Substitution trials on a minibinder against a Corynebacterium PTS component

The target is a putative PTS system IIABC component from Corynebacterium, possibly a single domain of it.

Target sequence: MTIPLSVRSPLSGTVVNLTQVPDPIFAMGTVGAGVAVIPDPGVEVVHITSPVDGLITRIMPHLFVVQPRSDVSLLVHLGVDTARLRGQGFDAKLSENSAVKQGQVVCSYAPKEIGRMGFDPIVMVVAMQHPQQLLEDVMIAGEPCEQGDRLYSL

Starting binder sequence: MKKKEPTPEMILYAIDLAYEVSDKLGRPGDFAAKILADILEFLEGGHKEEDALEHVEKNYIPKK

This is the structural model for those sequences.
């Protein structure tokens, strides 16, 4: 019997359906299934936490991938098209192959600074290669969440 | 011919490539999503990442 994996929010904010994110790469479900979180307003620096226990298999200033199980990779992508910022507004705190616990800070970013540069600071939390219908306990869009709240289960 | 599920690393590469090509062509983000789907289908056919660049250049980038 496989124990369900709870995917916890990397930040406090407002939950949005992934299909409504202003990035078609994610909104069309091609990368995978999940939700997005609009960061709370007025916060200068957001400390992004790992949604699960696992291994950091990829990390860049604006994204990381954590692998809790051999068949699951979770992508946390900070902002829309923010690779173009080349790290400006972001600070990665860990490196690839770091073991992490759920709730451990992985990186930080400055959503207001990112917004001033013309980019949407929304955070996408995607179970890569999973179809949306396989997610369970998905948080209802429009609801506020606190960092660490369950967004969905696998 | 057996389909191969792309690895997360291959998917991340495909995302970067799709945006790069879409930017080069001056096209909007939904075009990048179409390119991404093409790249992933190509990789699912058992092709390698290094061949995906050539595939996209051949099919989407006009020659001079």
């Amino acid at each position: 019997m496989t124990i369900p994996l709870s995917v916890r929010s990397p930040l406090s904010g407002t939950v949005v359906n992934l299909t409504q994110v202003p990035d078609p790469i994610f909104a069309m479900g091609t990368v995978g299934a999940g939700v997005a979180v609009i960061p709370d307003p007025g916060v200068e620096v957001v400390h992004i936490t790992s949604p699960v226990d696992g291994l950091i298999t990829r990390i860049m200033p604006h994204l990381f991938v954590v692998q809790p199980r051999s068949d699951v990779s979770l992508l946390v992508h900070l902002g829309v098209d923010t690779a173009r910022l080349r790290g400006q507004g972001f600070d990665a705190k860990l490196s690839e192959n770091s073991a992490v616990k759920q709730g451990q800070v992985v990186c930080s970013y400055a959503p207001k600074e990112i917004g001033r540069m013309g980019f949407d600071p929304i955070v996408m939390v995607v179970a890569m290669q999973h179809p949306q219908q396989l997610l369970e306990d998905v948080m209802i869009a429009g609801e506020p969440c606190e960092q660490g709240d369950r967004l969905y289960s696998l | 011919m057996k389909k191969k599920e792309p690895t997360p690393e291959m998917i991340l590469y495909a995302i970067d490539l799709a945006y790069e090509v879409s930017d080069k062509l001056g096209r909007p983000g939904d075009f990048a999503a179409k390119i991404l789907a093409d790249i992933l289908e190509f990789l699912e056919g058992g092709h390698k990442e290094e061949d995906a660049l050539e595939h996209v250049e051949k099919n989407y980038i006009p020659k001079k």

All structures and binding changes here are computed predictions, not laboratory observations.

Trial 1 is I11→W + L12→E, in the binder's first helix. I11 rests on target M128 and Q129, and L12 on target R58, V65, L75 and M128. The variant ranks worse and is dropped. No reliable bound structure emerges, so the cause is uncertain: tryptophan may be too bulky, or glutamate ill suited to a largely nonpolar patch.

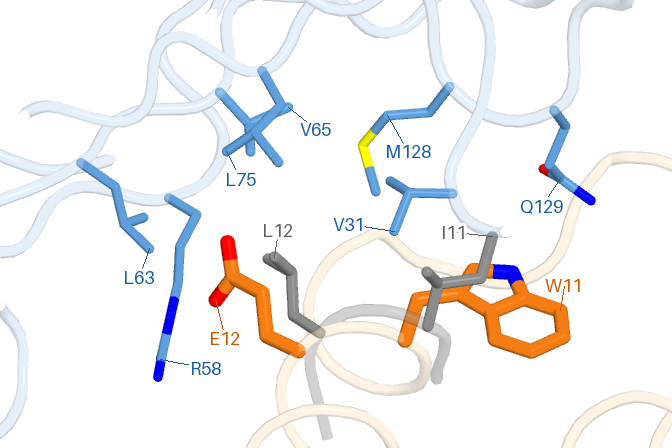
I11→W + L12→E overlaid on the earlier pose near target R58, V65 and M128, with old side chains gray, new ones orange and target residues blue. In every panel, a dashed line is a polar contact in that particular model; the description keeps to bonds found in a majority of the models.

Trial 2, A32→K, lengthens a second-helix residue that grazes target I25. Computed binding holds about level, and the substitution is not kept. The lysine leans on I25 but forms no salt bridge, and the extra packing seems to add little.

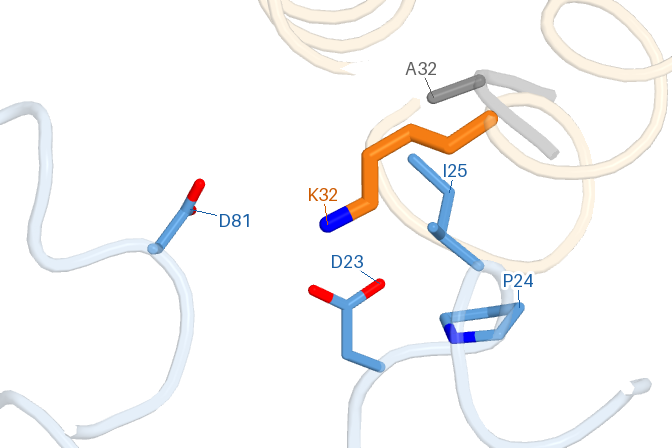
A32→K beside target D23, I25 and D81.

Trial 3 is A18→K, at a first-helix alanine that also brushes target I25. Predicted affinity decreases, so alanine stays. The variant cannot be placed with confidence; perhaps a long, charged side chain does not fit here.

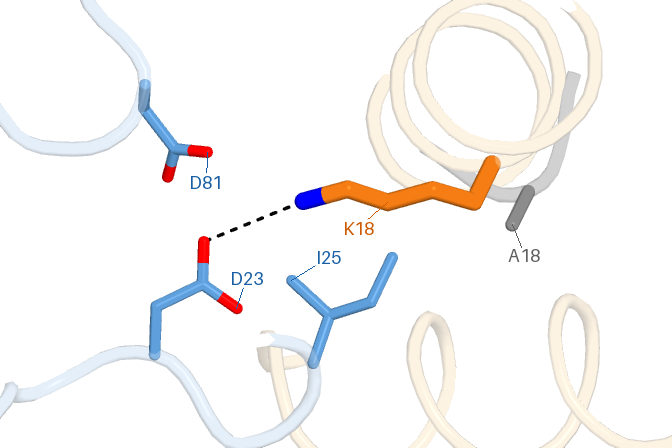
A18→K near target D23, I25 and D81.

Trial 4 combines D23→F + A32→F. Binder D23 forms a salt bridge with target R84, while A32 skims target I25. The pair underperforms in silico and is discarded. Without a dependable complex to inspect, the lost charge pairing and the added bulk are both plausible causes.

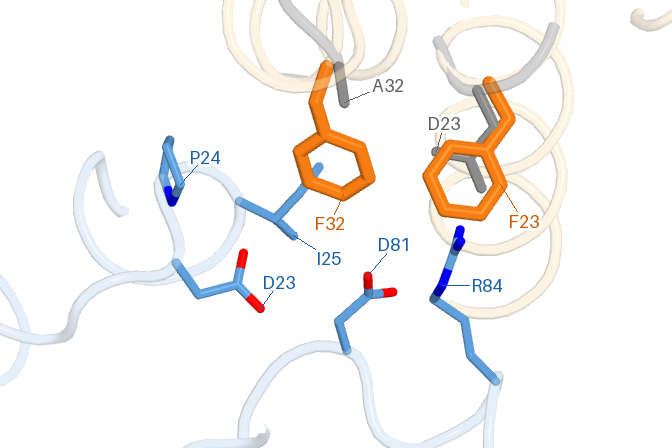
D23→F + A32→F overlaid on the earlier pose, near target I25, D81 and R84.

Trial 5 is Y19→E + A33→H. In the first helix, Y19 hydrogen-bonds to target D23 and touches I25; in the second, A33 sits on target P24 and I25. This variant ranks better and becomes the best design so far. H33 keeps alanine's contacts, reaches target M28 and hydrogen-bonds to target T30. E19 still touches I25 but lies near target D23 and D81, which share its negative charge. Histidine's fuller fit looks the likelier benefit, though neither substitution is tested alone.

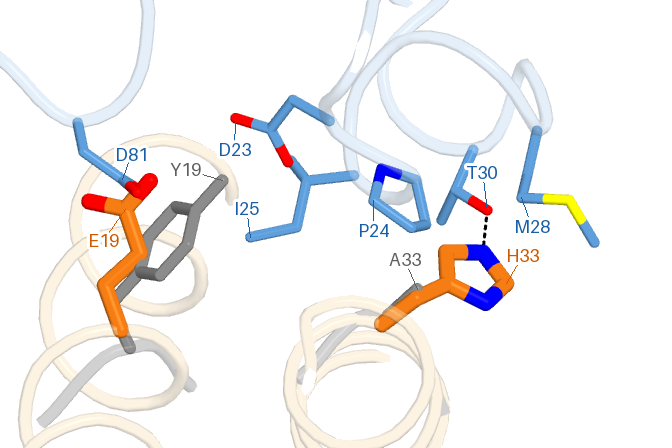
Y19→E + A33→H among target D23, I25, M28, T30 and D81.

Trial 6 makes P6→L + D16→I. P6, in the opening loop, has a backbone hydrogen bond to target Q129; first-helix D16 has no lasting contact. Computed binding goes up, and both are carried forward. L6 preserves the bond, and I16 settles against target M60. Binder L12 trades target M128 for L63, and binder E19 gains a hydrogen bond to target H77. Covering methionine with a nonpolar side chain may help, although the loop change could also contribute.

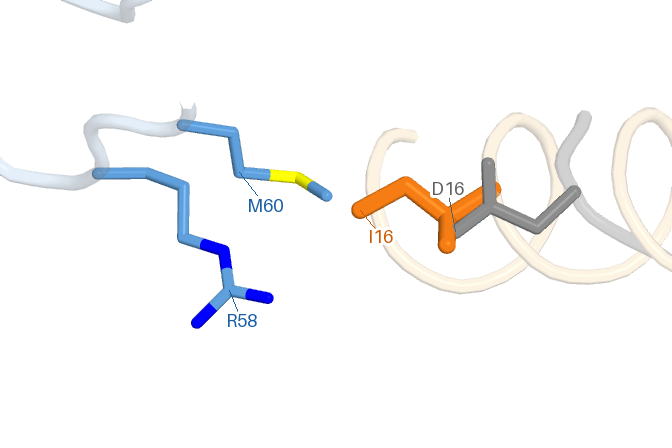
D16→I beside target R58 and M60.

Trial 7 is L12→S + L40→V. L12 lies against target R58, L63 and V65, and second-helix L40 just reaches target T30. The ranking is about unchanged, and neither is kept. S12 hydrogen-bonds to R58, as does binder E9 through a backbone contact, while V40 loses touch with the target. New polar bonds may offset the lost packing.

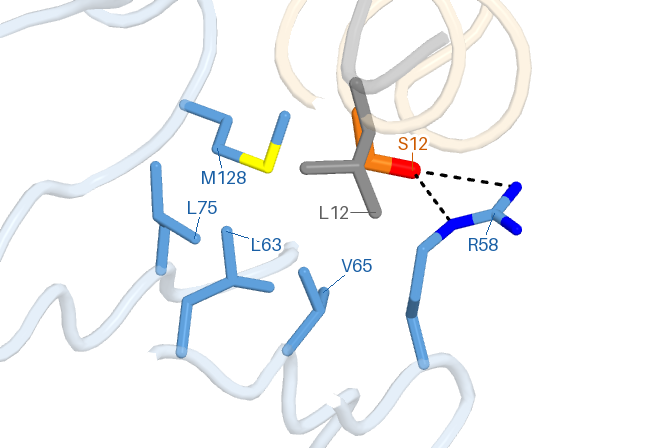
L12→S facing target R58, L63 and V65.

Trial 8, E41→A, alters a second-helix residue with no stable target contact. Predicted affinity stays much the same, and E41 remains. Alanine finds no partner either, which probably explains the indifference.

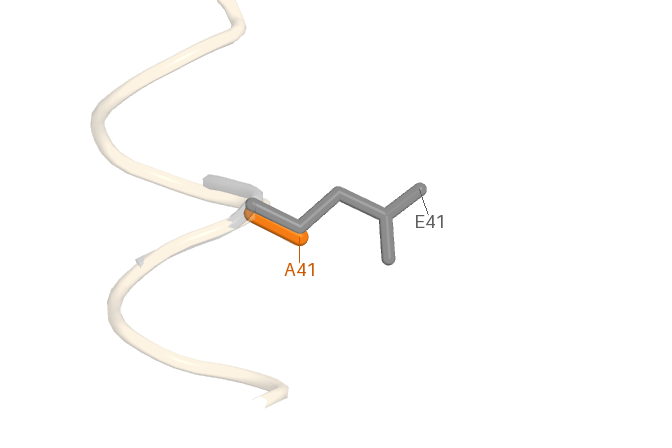
E41→A, with no target residue close enough to draw.

Trial 9 is L6→Q + P8→L. L6 has the backbone bond to target Q129, and P8, early in the first helix, rests on target S73 and M128. Computed binding goes down sharply, and both are rejected. Q6 loses its bond, yet L8 makes one to Q129 and retains proline's contacts. The contacts do not readily explain so large a fall.

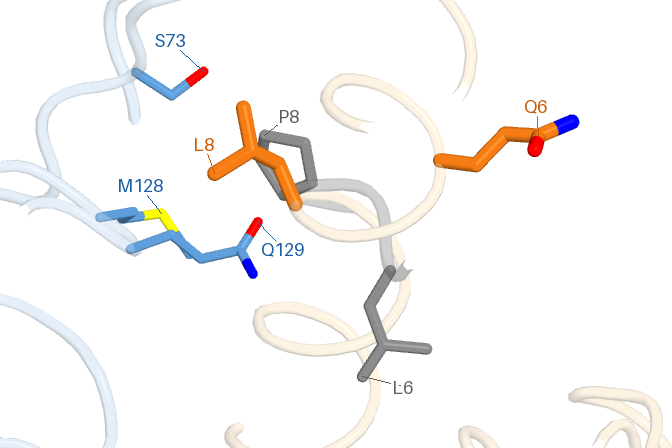
L6→Q + P8→L near target S73, M128 and Q129.

Trial 10, P8→H + I16→K, replaces the proline on target S73 and M128 and the isoleucine on target M60. It ranks far worse and is set aside. No trustworthy complex is predicted. Lysine may suit the methionine and nearby target R58 poorly, or histidine may disturb the start of the helix.

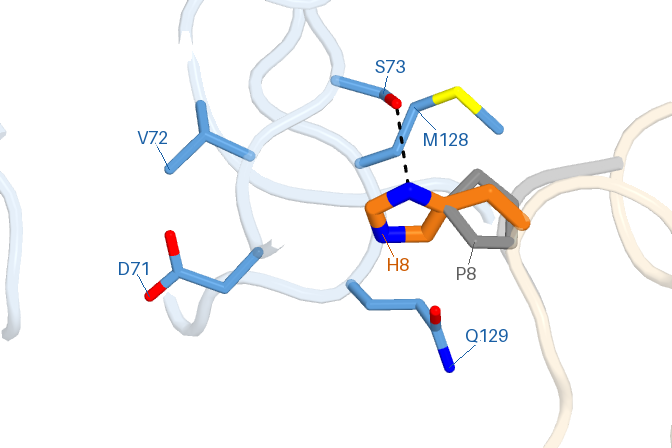
P8→H near target D71, S73 and M128.

Trial 11 is P8→V + E19→D. P8 touches target S73 and M128; E19 hydrogen-bonds to target H77 and lies near target D23. Predicted affinity decreases steeply, so neither is adopted. V8 keeps proline's contacts, but D19 loses the H77 bond and sits near negative target D81. Binder H33 also loses its hydrogen bond. Aspartate, one carbon shorter, may suffer the repulsion without reaching its partner.

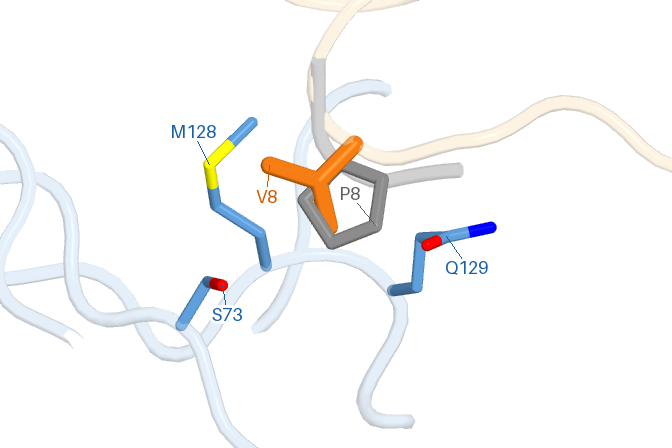
P8→V beside target S73, M128 and Q129.

Trial 12 makes D30→Q + L36→E in the second helix. D30 grazes target P24, and L36 covers target I25 and T30. The variant underperforms in silico and is dropped. Q30 remains peripheral, E36 retains only I25, and binder H33 loses its bond to T30. A carboxylate is probably a poor replacement for leucine on this surface.

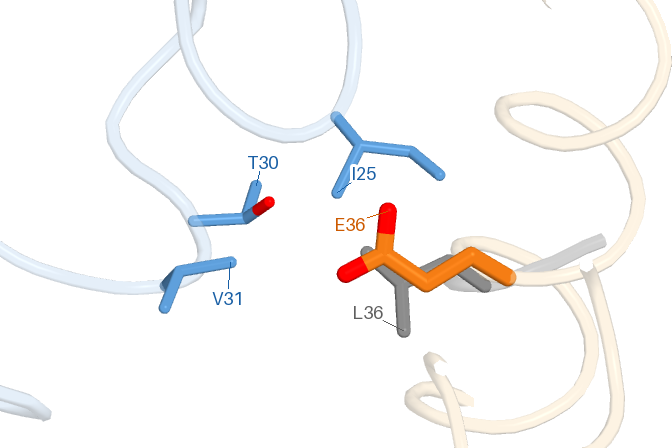
L36→E near target I25, T30 and V31.

Trial 13 is I11→D + A32→K. I11 lies on target M128 and Q129, and A32 on target I25. Predicted affinity increases, and both join the best design so far. D11 hydrogen-bonds to Q129, while K32 touches I25 and forms salt bridges with target D23 and D81. Binder E19 adds a hydrogen bond to target H62 and no longer sits close to target D23. The same lysine made little difference in trial 2, so either D11 supplies the gain or lysine benefits from its changed surroundings, including the now acidic position 19.

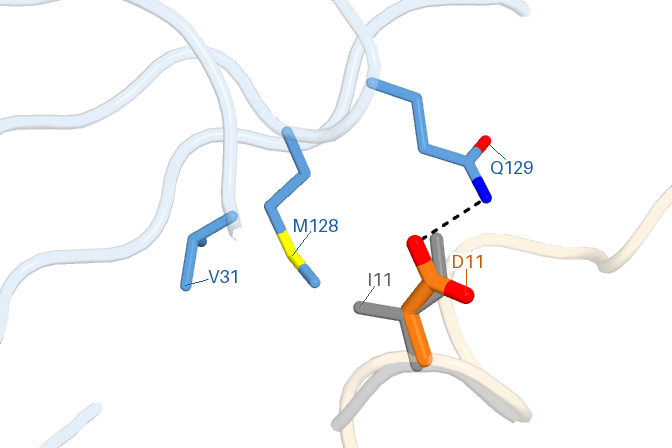
I11→D beside target V31, M128 and Q129.

Trial 14 pairs L36→V + L40→K. L36 spans target I25 and T30, and L40 brushes T30. The pair ranks far worse and is not retained. V36 reaches only I25, K40 gains nothing, and binder H33 loses its hold on both I25 and T30. Shortening residue 36 may loosen this patch, with the lysine possibly adding to the cost.

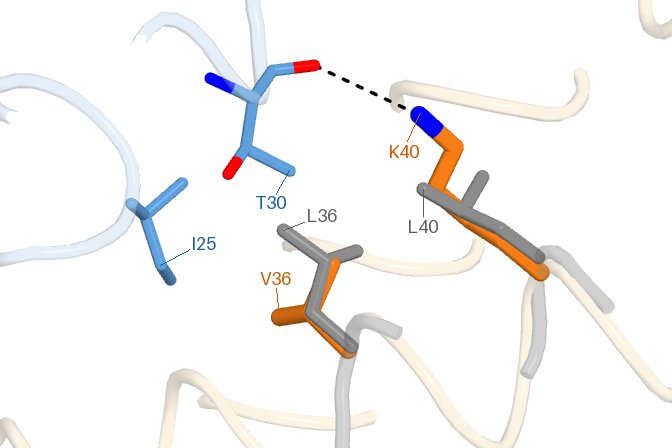
L36→V + L40→K opposite target I25 and T30.

Trial 15 is P28→F, in the loop between the first two helices, where proline scarcely reaches target D81. It outperforms the best design so far in silico and is kept. F28 lies against target D81 and R84. This lone substitution accounts for the gain, probably because its broad ring covers surface that proline leaves open.

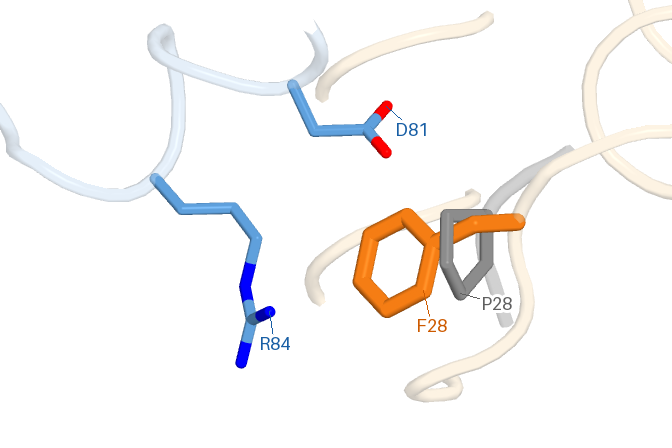
P28→F beside target D81 and R84.

Trial 16 is D30→G + L36→V. D30 skims target P24, while L36 rests on target I25 and T30. Computed binding goes down, and both are discarded. Valine again misses T30, supporting a need for leucine's reach, though glycine may also weaken the helix.

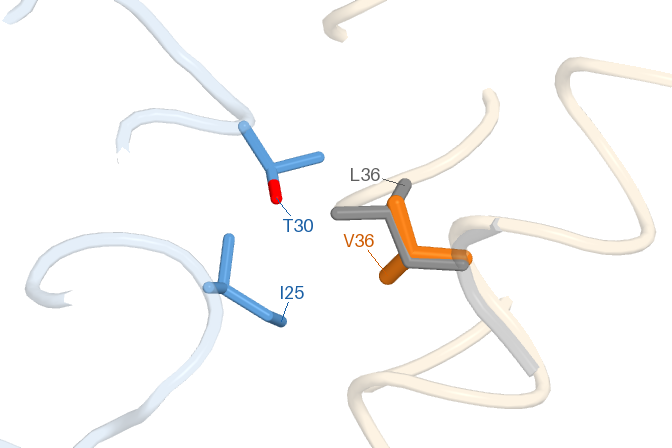
L36→V near target I25 and T30.

Trial 17, I39→T + Y60→F, changes second- and third-helix residues that lack persistent target contacts. It ranks about the same and is not carried forward. The replacements also stay off the interface, the likely reason.

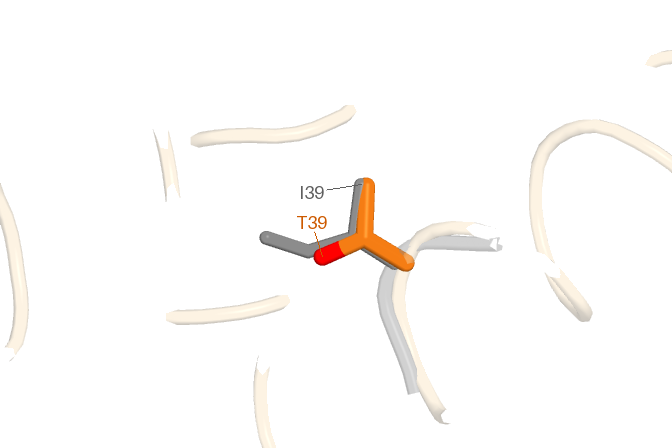
I39→T, with no target residue near enough to show.

Trial 18 is P8→V + L53→K. P8 now touches target S73 and Q129; third-helix L53 has no regular target partner. Predicted affinity is essentially unchanged, and neither is kept. V8 preserves those contacts and adds target M128. This tolerance points toward E19→D as the main liability in trial 11, although the surrounding sequence differs.

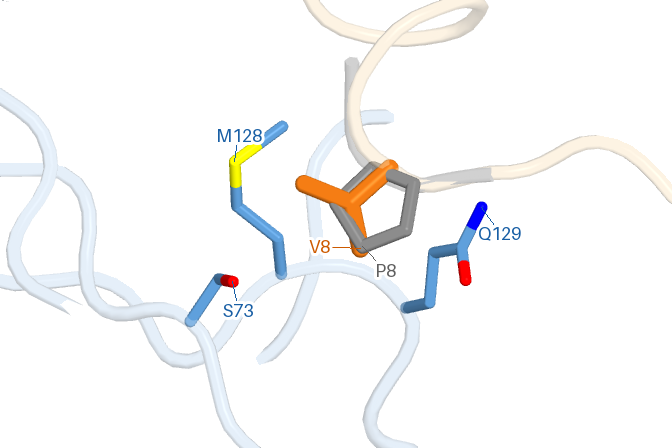
P8→V with target S73, M128 and Q129.

The best design overall comes from trial 15 and ranks far better than the start, with a confidently predicted interface. It carries P6→L + I11→D + D16→I + Y19→E + P28→F + A32→K + A33→H.

Final sequence: MKKKELTPEMDLYAIILAEEVSDKLGRFGDFKHKILADILEFLEGGHKEEDALEHVEKNYIPKK

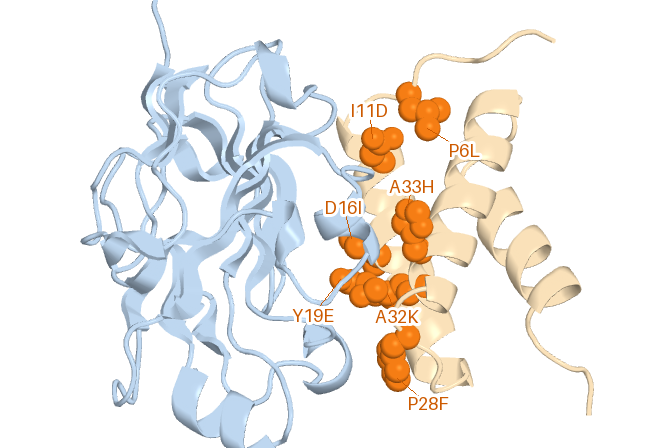
The whole final complex, with the target pale blue, the binder pale orange and side chains that differ from the start as orange spheres.

The predictions favor a binder that combines nonpolar packing with well-placed polar partners. Binder L12 covers target R58, L63 and V65, binder I15 meets V31, and binder I16 meets M60. Leucine at 36 spans target I25 and T30, and an aromatic ring at 28 covers target D81 and R84. Of the retained substitutions, only that ring shows a benefit on its own.

Among polar residues, the predictions favor glutamate at 19 to reach target H62 and H77, lysine at 32 to pair with target D23 and D81, and histidine at 33 against target P24, I25, M28 and T30. Aspartate at binder position 23 pairs with target R84 and R86, while aspartate at 11 and backbone bonds from the opening loop hold target Q129.

They disfavor lysine at 18 and, on evidence from paired substitutions, a shorter or acidic residue at 36 and a shorter acid at 19. The pairs I11→W + L12→E, D23→F + A32→F, L6→Q + P8→L and P8→H + I16→K are also best avoided. Position 8 tolerates valine, and the changes tried away from the interface offer no predicted gain.